# Designing a minibinder for ribonuclease VapC

The target is the bacterial ribonuclease VapC.

Target sequence: MALPPTHIVDASALIAYFKEEAGHENFRALLADEQNILAIHATNLCEVYYGYLRADGPDKAEEAWQKATAILGVIERLDAQFIKRVGRWKVDYNLGLGDAFAAATAEENACALVTTDRNDFGPIETAHALQIIWLR

Starting binder: DDDEDDEEEDDIEIEKIRNKIRQAIEYIEENGDDDDEDEEDREIRFAALIRLKKLISHLASLVLRRERRRRRRR

Here is the predicted structure of the unmutated complex.
């Protein structure tokens, strides 16, 4: 089995870290703590990849991929039970598909979700449906 | 049967971790001590080293578990 994660990151958090946006120090601190195991769902890693591909081209997208997979576990859960969990998150909180994958991944692993997306995840935190760690 | 399935699953999981370790080592070696390495690159490489340490520890745990399972079955 893969290493059990202590934190799930979404695309917004990883991009903030790579681009040194506000809050990147908090991500750096999470990575430096040897007790932490950060992971990202493959669908959210795809969002990081195509974001770089669109904005900066294939060389930068490949660099982002290599950096992400060097520091994070990649979760590839796609069985029927998990997919239905994603669907419930998407409907219950009116999430984009990527955000629903991130929420379902954090729920499945019983750990915090690290994000900058207060619009989508603010209501989830208010409902106490997930533990959220805001980078900023 | 179930015993053969478990042993195949152990071998697959161990090989997956070995591949991840190999990839982590390659990244660290390809991004090693450059004279002009900036602070971000050092931080990424340091984080990769931390992850490598955890992967190695996990591999050792999986190999030990496979050995105990083999002894119990035979």
């Amino acid at each position: 089995m893969a290493l059990p994660p202590t934190h799930i990151v979404d695309a917004s958090a990883l991009i903030a870290y790579f681009k040194e946006e506000a809050g990147h120090e908090n991500f750096r601190a999470l990575l430096a703590d040897e007790q932490n195991i950060l992971a990202i769902h493959a669908t959210n890693l795809c969002e990081v990849y195509y974001g770089y591909l669109r904005a900066d081209g294939p060389d930068k997208a490949e660099e982002a991929w290599q950096k992400a997979t060097a520091i994070l576990g990649v979760i590839e859960r796609l069985d029927a039970q998990f997919i239905k969990r994603v669907g419930r998150w998407k409907v219950d909180y009116n999430l984009g598909l990527g955000d629903a994958f991130a929420a379902a991944t954090a729920e499945e692993n019983a750990c915090a979700l690290v994000t900058t997306d207060r619009n989508d995840f603010g209501p989830i935190e208010t409902a106490h449906a997930l533990q959220i760690i805001w980078l900023r | 049967d179930d015993d053969e399935d478990d042993e195949e699953e152990d071998d697959i999981e161990i090989e997956k971790i070995r591949n991840k370790i190999r990839q982590a080592i390659e990244y660290i070696e390809e991004n090693g001590d450059d004279d002009d390495e900036d602070e971000e690159d050092r931080e990424i490489r340091f984080a990769a080293l931390i992850r490598l340490k955890k992967l190695i520890s996990h591999l050792a745990s999986l190999v030990l578990r496979r050995e105990r399972r083999r002894r119990r079955r035979r």

All structures and binding outcomes here are computer predictions, not measurements.

## The middle of the second helix

What do the mutations A47D and R51E do to the starting binder? The variant ranks lower. Both put acids into the second helix, but neither version docks reliably, so contacts offer no explanation.

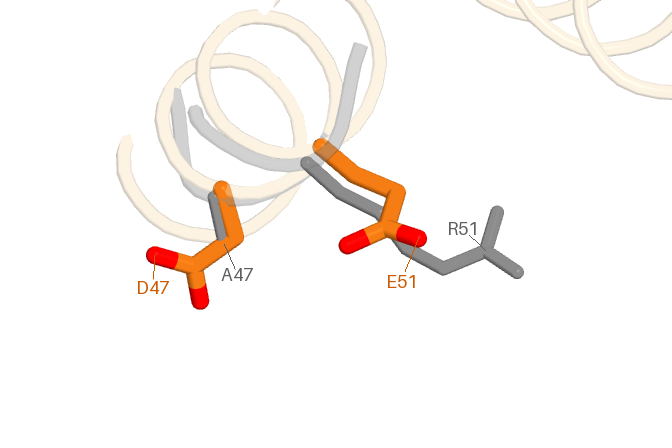
A47D and R51E, with the old binder overlaid on the new pose and no target residue near enough to draw; close-ups show old side chains gray, new ones orange and target residues blue. Dashes in these pictures mark polar contacts in a single prediction; the text follows the consensus of the predictions, so the two can differ.

How do E43D, K54P and L62K fare in the same helix? Predicted affinity decreases. Again there is no dependable pose, though a mid-helix proline removes a backbone hydrogen bond and may disturb the fold.

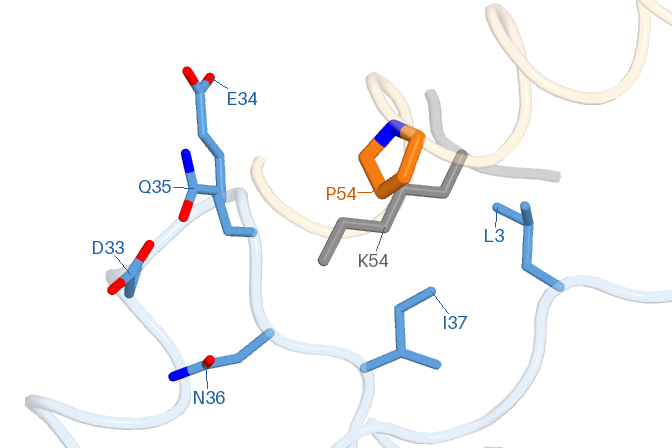
K54P with target L3 and D33 through I37.

What about I44Q with H58L? This pair is inferior by the score. Docking stays uncertain and the cause unknown, so the starting sequence remains the working design.

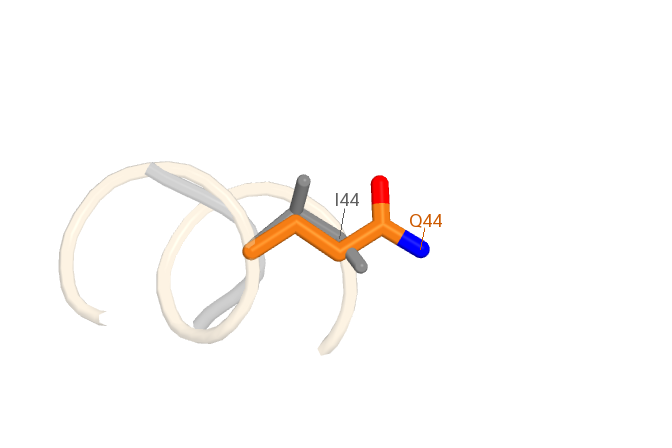
I44Q, with the old binder overlaid on the new pose and no target residue in drawing range.

What happens with A47L alone? Predicted affinity increases. A defined complex emerges, with the leucine against target L31 and A32. It probably reaches a hydrophobic patch that alanine is too short to cover. This variant becomes the working design.

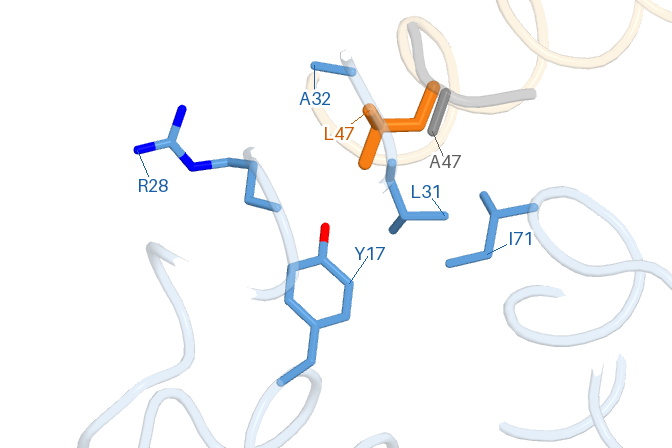
A47L with target Y17, R28, L31, A32 and I71.

How does it respond to E13V, L47M, A48I and K54H? The variant ranks far lower and loses its defined pose. Binder E13 had touched target M1, L47 had covered target L31 and A32, and A48 had met target A70. Binder K54 had hydrogen-bonded to the backbone of target D33 and N36, which the shorter histidine may not reach, but no single mutation can be blamed.

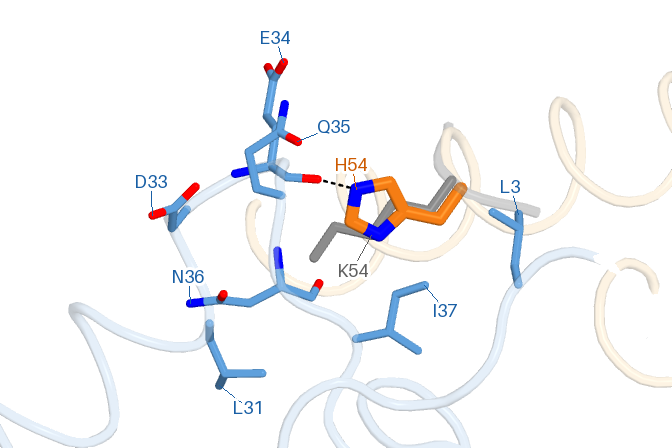
K54H with target L3, L31 and D33 through I37.

## Along the second helix and its flanks

What follows from E13A, H58F and V63I? The set is computed to be favorable and is carried forward. Binder H58 touched only target L3, whereas phenylalanine spreads across M1, A2, L3 and P4. In the binder's first helix, A13 still meets target M1, while I63 makes no lasting contact. Covering the target's nonpolar N-terminus is the likeliest benefit, though it is not isolated.

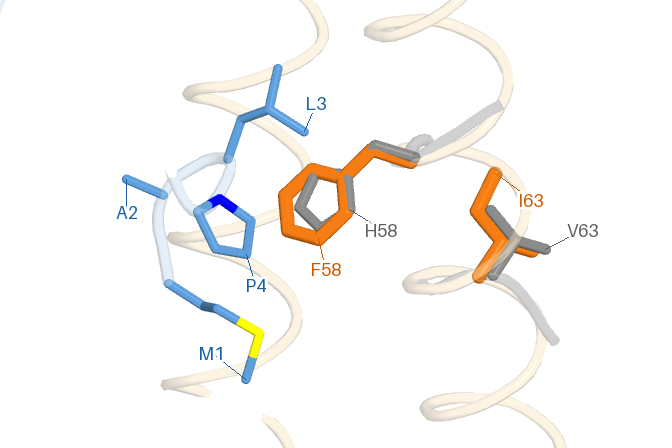
H58F and V63I with target M1 through P4.

What if E40L and R51F replace charged side chains? Predicted affinity increases, and both are kept. Binder position 40 trades a salt bridge to target K67 for packing against Y17, F18 and E20. Position 51 gives up a hydrogen bond to the backbone of target L72, but its ring adds L3 and A70 to the existing contacts with I71 and L72.

The first helix also engages: binder K20 bonds to the backbone of target T69 and L72, and binder Y27 meets target K67. Binder I44 and I50 lose contact with target I71 and A32, respectively. Burying more hydrophobic surface appears to outweigh these losses.

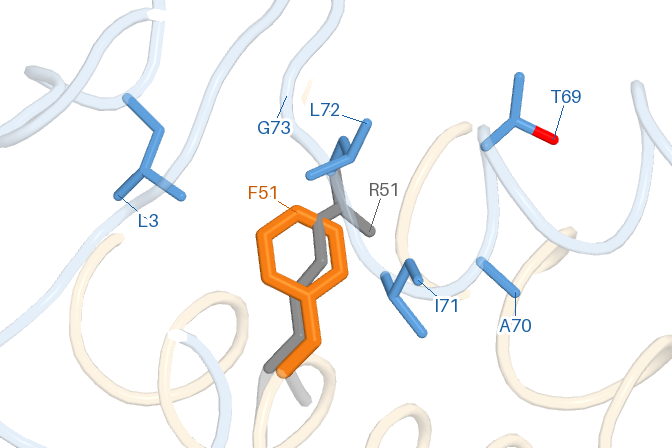
R51F with target L3 and T69 through G73.

Does D2T, near the binder's N-terminus, matter? The ranking is essentially unchanged. Neither side chain engages the target, and the working design keeps D2.

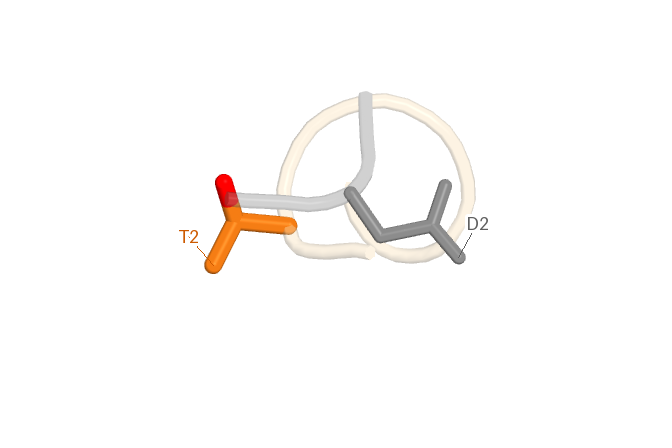
D2T, with no target residue near enough to show.

How do L40F, E43L, L55F and F58L fare together? Predicted affinity decreases sharply, and docking becomes uncertain. Binder E43 had a hydrogen bond to target Y17 and a salt bridge to R28, neither possible for leucine's side chain. The variant also enlarges binder L40 beside target F18 and L55 near target L3, and removes the ring over the target's N-terminus. Any of these could contribute.

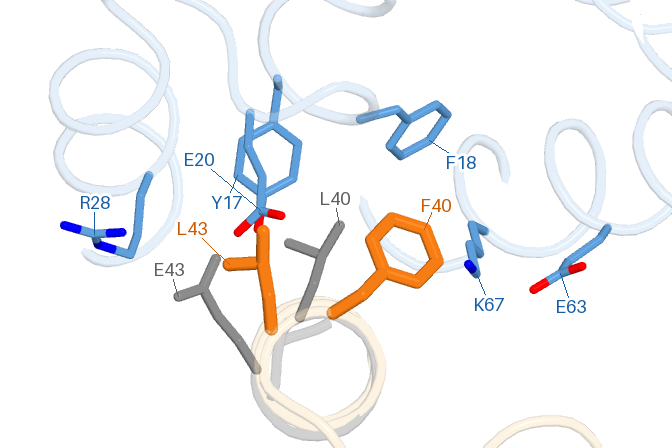
L40F and E43L, overlaid on the earlier pose, with target Y17, F18, E20, R28, E63 and K67.

What about E43Q, I50M and K54H? They are far inferior by the score, again leaving no reliable pose. Glutamine cannot form binder E43's salt bridge with target R28, and histidine may miss the backbone of target D33 and N36. Binder I50 only grazed target L31 and A32, so the two polar positions are the likelier causes.

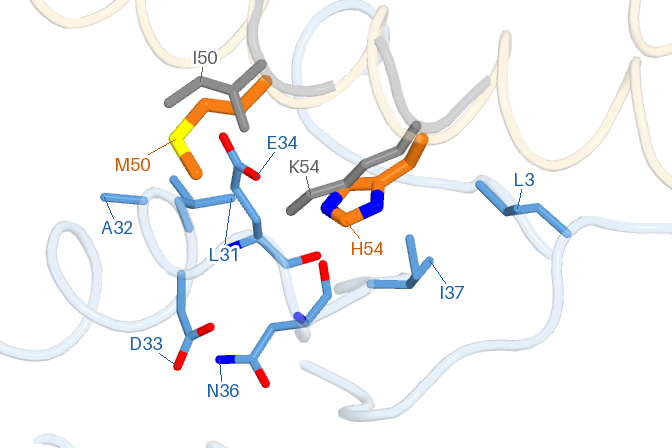
K54H and I50M, overlaid on the earlier pose, with target L3, L31 through E34, N36 and I37.

What do Y27N, A48E and F51Y bring? The combination is computed to be strongly unfavorable. Asparagine loses binder Y27's contacts with target Q66, K67 and A70. Binder E48 puts a charge against the nonpolar target A70, while Y51 slips off that residue. Binder K20 also loses its backbone bonds, and binder L40 leaves target Y17. Small gains at binder positions 50, 54 and 55 apparently cannot compensate.

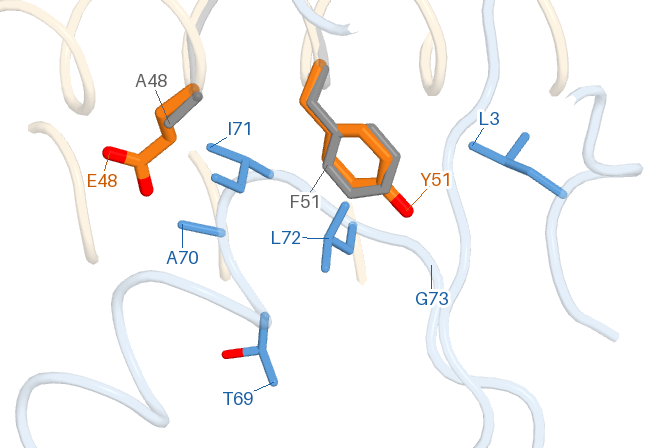
F51Y and A48E with target L3 and T69 through G73.

## The first helix and its neighbors

What is the effect of A24V with D38S? The variant ranks higher and becomes the working design. Alanine made no lasting contact, whereas valine brushes target T69 and A70, and binder Q23 gains hydrogen bonds to target T69, including its backbone. The first helix may sit more snugly, although the loop mutation D38S, which makes no contact, could also contribute.

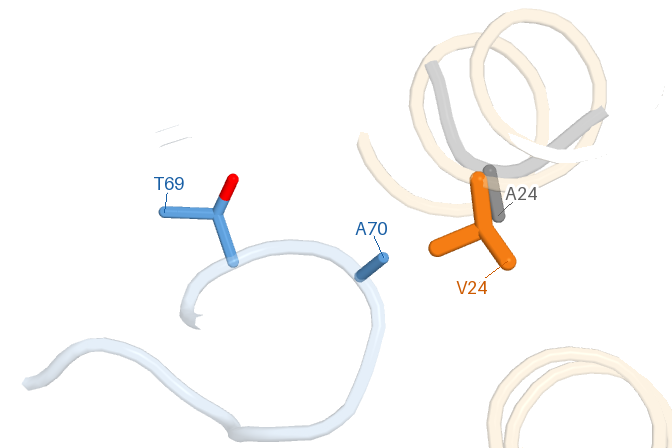
A24V with target T69 and A70.

How do K16E, D33A, I50V and R73A perform? They are superior by the score, and all are retained. Binder K16 was unengaged, but glutamate lies against target M1 and A2 and hydrogen-bonds to the A2 backbone, plausibly accepting from its amide NH. Binder V50 still only skims target L31 and A32, binder positions 33 and 73 stay clear of the target, and binder F51 loses target L3. K16E is the most visible gain, though untested alone.

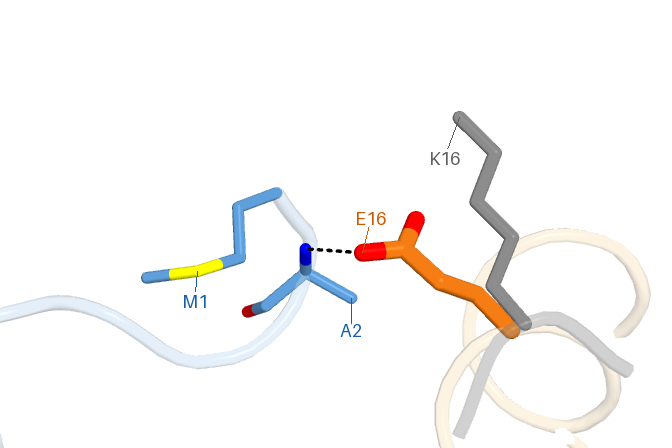
K16E with target M1 and A2.

What comes of E30R, E43D, I44V and F58Y? Predicted affinity holds about level, so none is adopted. Binder D43 preserves the bonds to target Y17 and R28. Binder Y58 keeps the ring's contacts and adds a backbone bond to target A2, binder R30 bonds to target Q66, and binder F51 regains target L3. However, binder V44 loses target F18, and binder L40 loses target E20. Gains and losses may cancel.

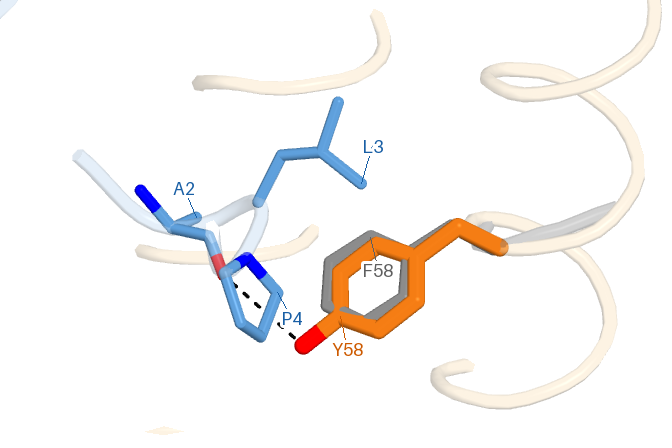
F58Y with target A2, L3 and P4.

And E16D, F51W, K54P and F58L? This variant ranks much lower. The shorter binder D16 loses its bond to target A2, and binder L58 no longer reaches that residue. Proline forfeits binder K54's bonds to the backbone of target L31, D33 and N36 and may kink the helix. Binder W51 extends to target G73, but its own effect cannot be separated.

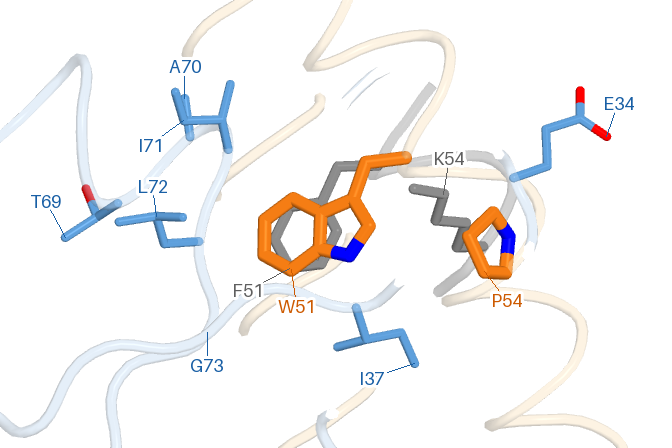
F51W and K54P with target E34, I37 and T69 through G73.

What happens with A13N, V24H, Y27F and D41H? Predicted affinity decreases steeply, and no clear pose remains. Histidine may crowd target A70 where binder V24 fitted, and D41H removes an acid that paired with target K67, albeit near the like-charged E63. Binder Y27 loses its hydroxyl, and binder A13 had only grazed target A2. The cause remains unresolved.

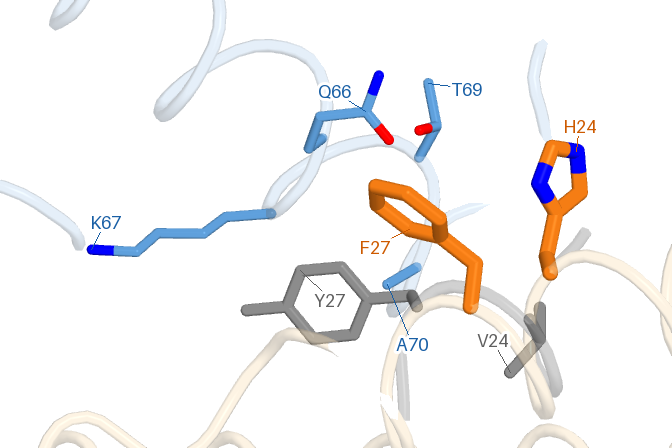
Y27F and V24H, overlaid on the earlier pose, with target Q66, K67, T69 and A70.

## Around binder position 44

How does the interface take L40F, I44L, L47F and A48Y? The set is computed to be highly unfavorable. Binder F40 keeps its partners, L44 swaps target F18 for I71, F47 adds target R28, and Y48 adds target K67 and I71. Yet binder E16 and E43 lose their hydrogen bonds to target A2 and Y17. The added bulk may push the binder out of position.

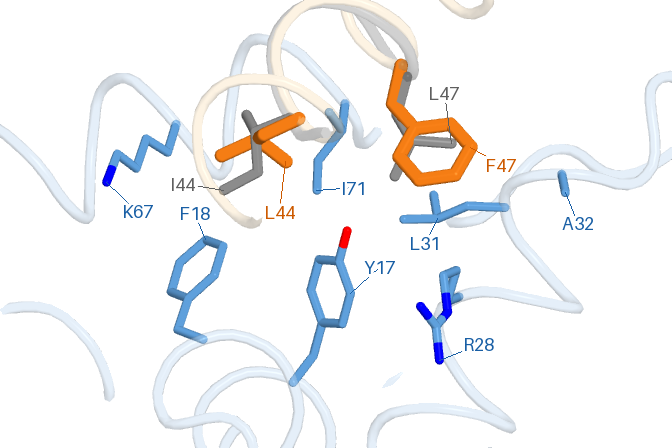
L47F and I44L with target Y17, F18, R28, L31, A32, K67 and I71.

What about E29A with I44V? The ranking hardly moves, and the working design stands. Binder position 29 makes no lasting contact either way. Valine keeps target K67 but loses Y17 and F18, while binder L40 loses target E20, suggesting some slack here.

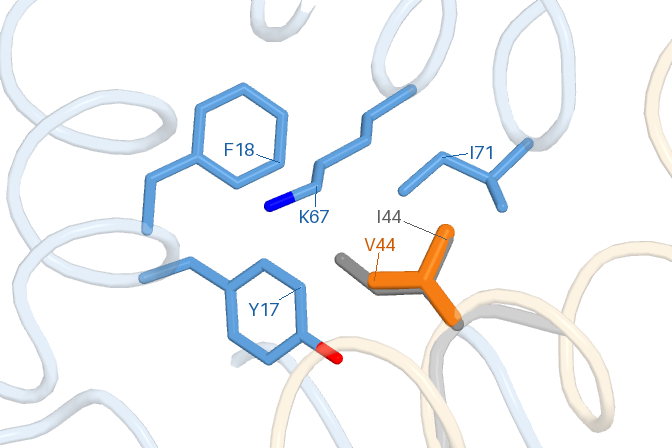
I44V with target Y17, F18, K67 and I71.

And I44V paired with V50I? Predicted affinity is again about the same, so neither is kept. The same contacts disappear at binder positions 44 and 40, while binder I50 rests more firmly on target A32. Both positions seem to accept either branched residue.

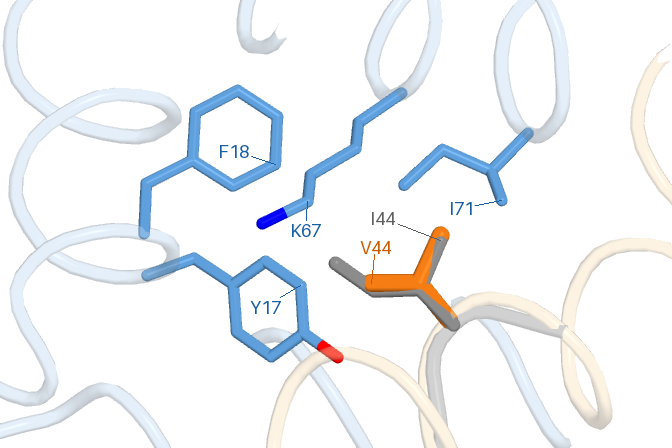
I44V beside target Y17, F18, K67 and I71.

## What the target asks of a binder

The best design is the one completed by K16E, D33A, I50V and R73A. It ranks far above the start and has a confidently predicted interface.

Final binder: DDDEDDEEEDDIAIEEIRNKIRQVIEYIEENGADDDESELDREIRFLALVFLKKLISFLASLILRRERRRRRAR

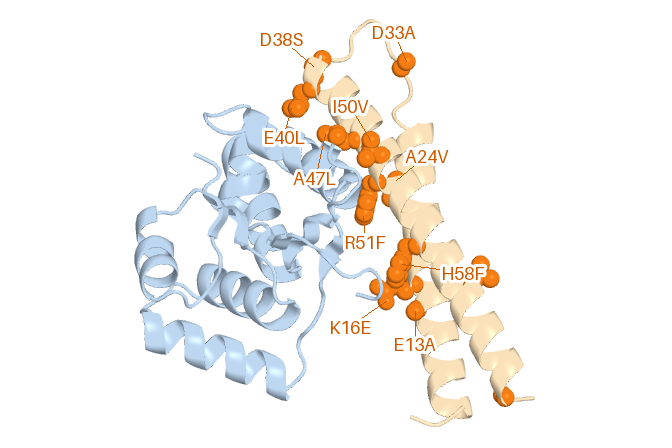
The final complex, with the target pale blue, the binder pale orange and side chains that differ from the start as orange spheres.

The predictions favor a hydrophobic face on the second helix: leucine at 40 against target Y17 and F18, isoleucine or valine at 44, leucine at 47 against target L31 and A32, and phenylalanine at 51 against target A70 through L72. Position 58 suits phenylalanine or tyrosine over the target's N-terminus. Around target A70, they favor small residues at 24 and 48, with tyrosine at 27.

Polar contacts border this face. The favored binder has E16 for the target's A2 backbone, K20 and Q23 for target T69, D41 for target K67, an acid at 43 for target Y17 and R28, K53 for target E34, and K54 for the backbone around target D33.

The predictions disfavor proline or histidine at 54, loss of the acid at 43, leucine at 58, and several bulky replacements at once between 40 and 48. These warnings come from combined mutations, so each is an inference; only A47L improves the ranking in isolation.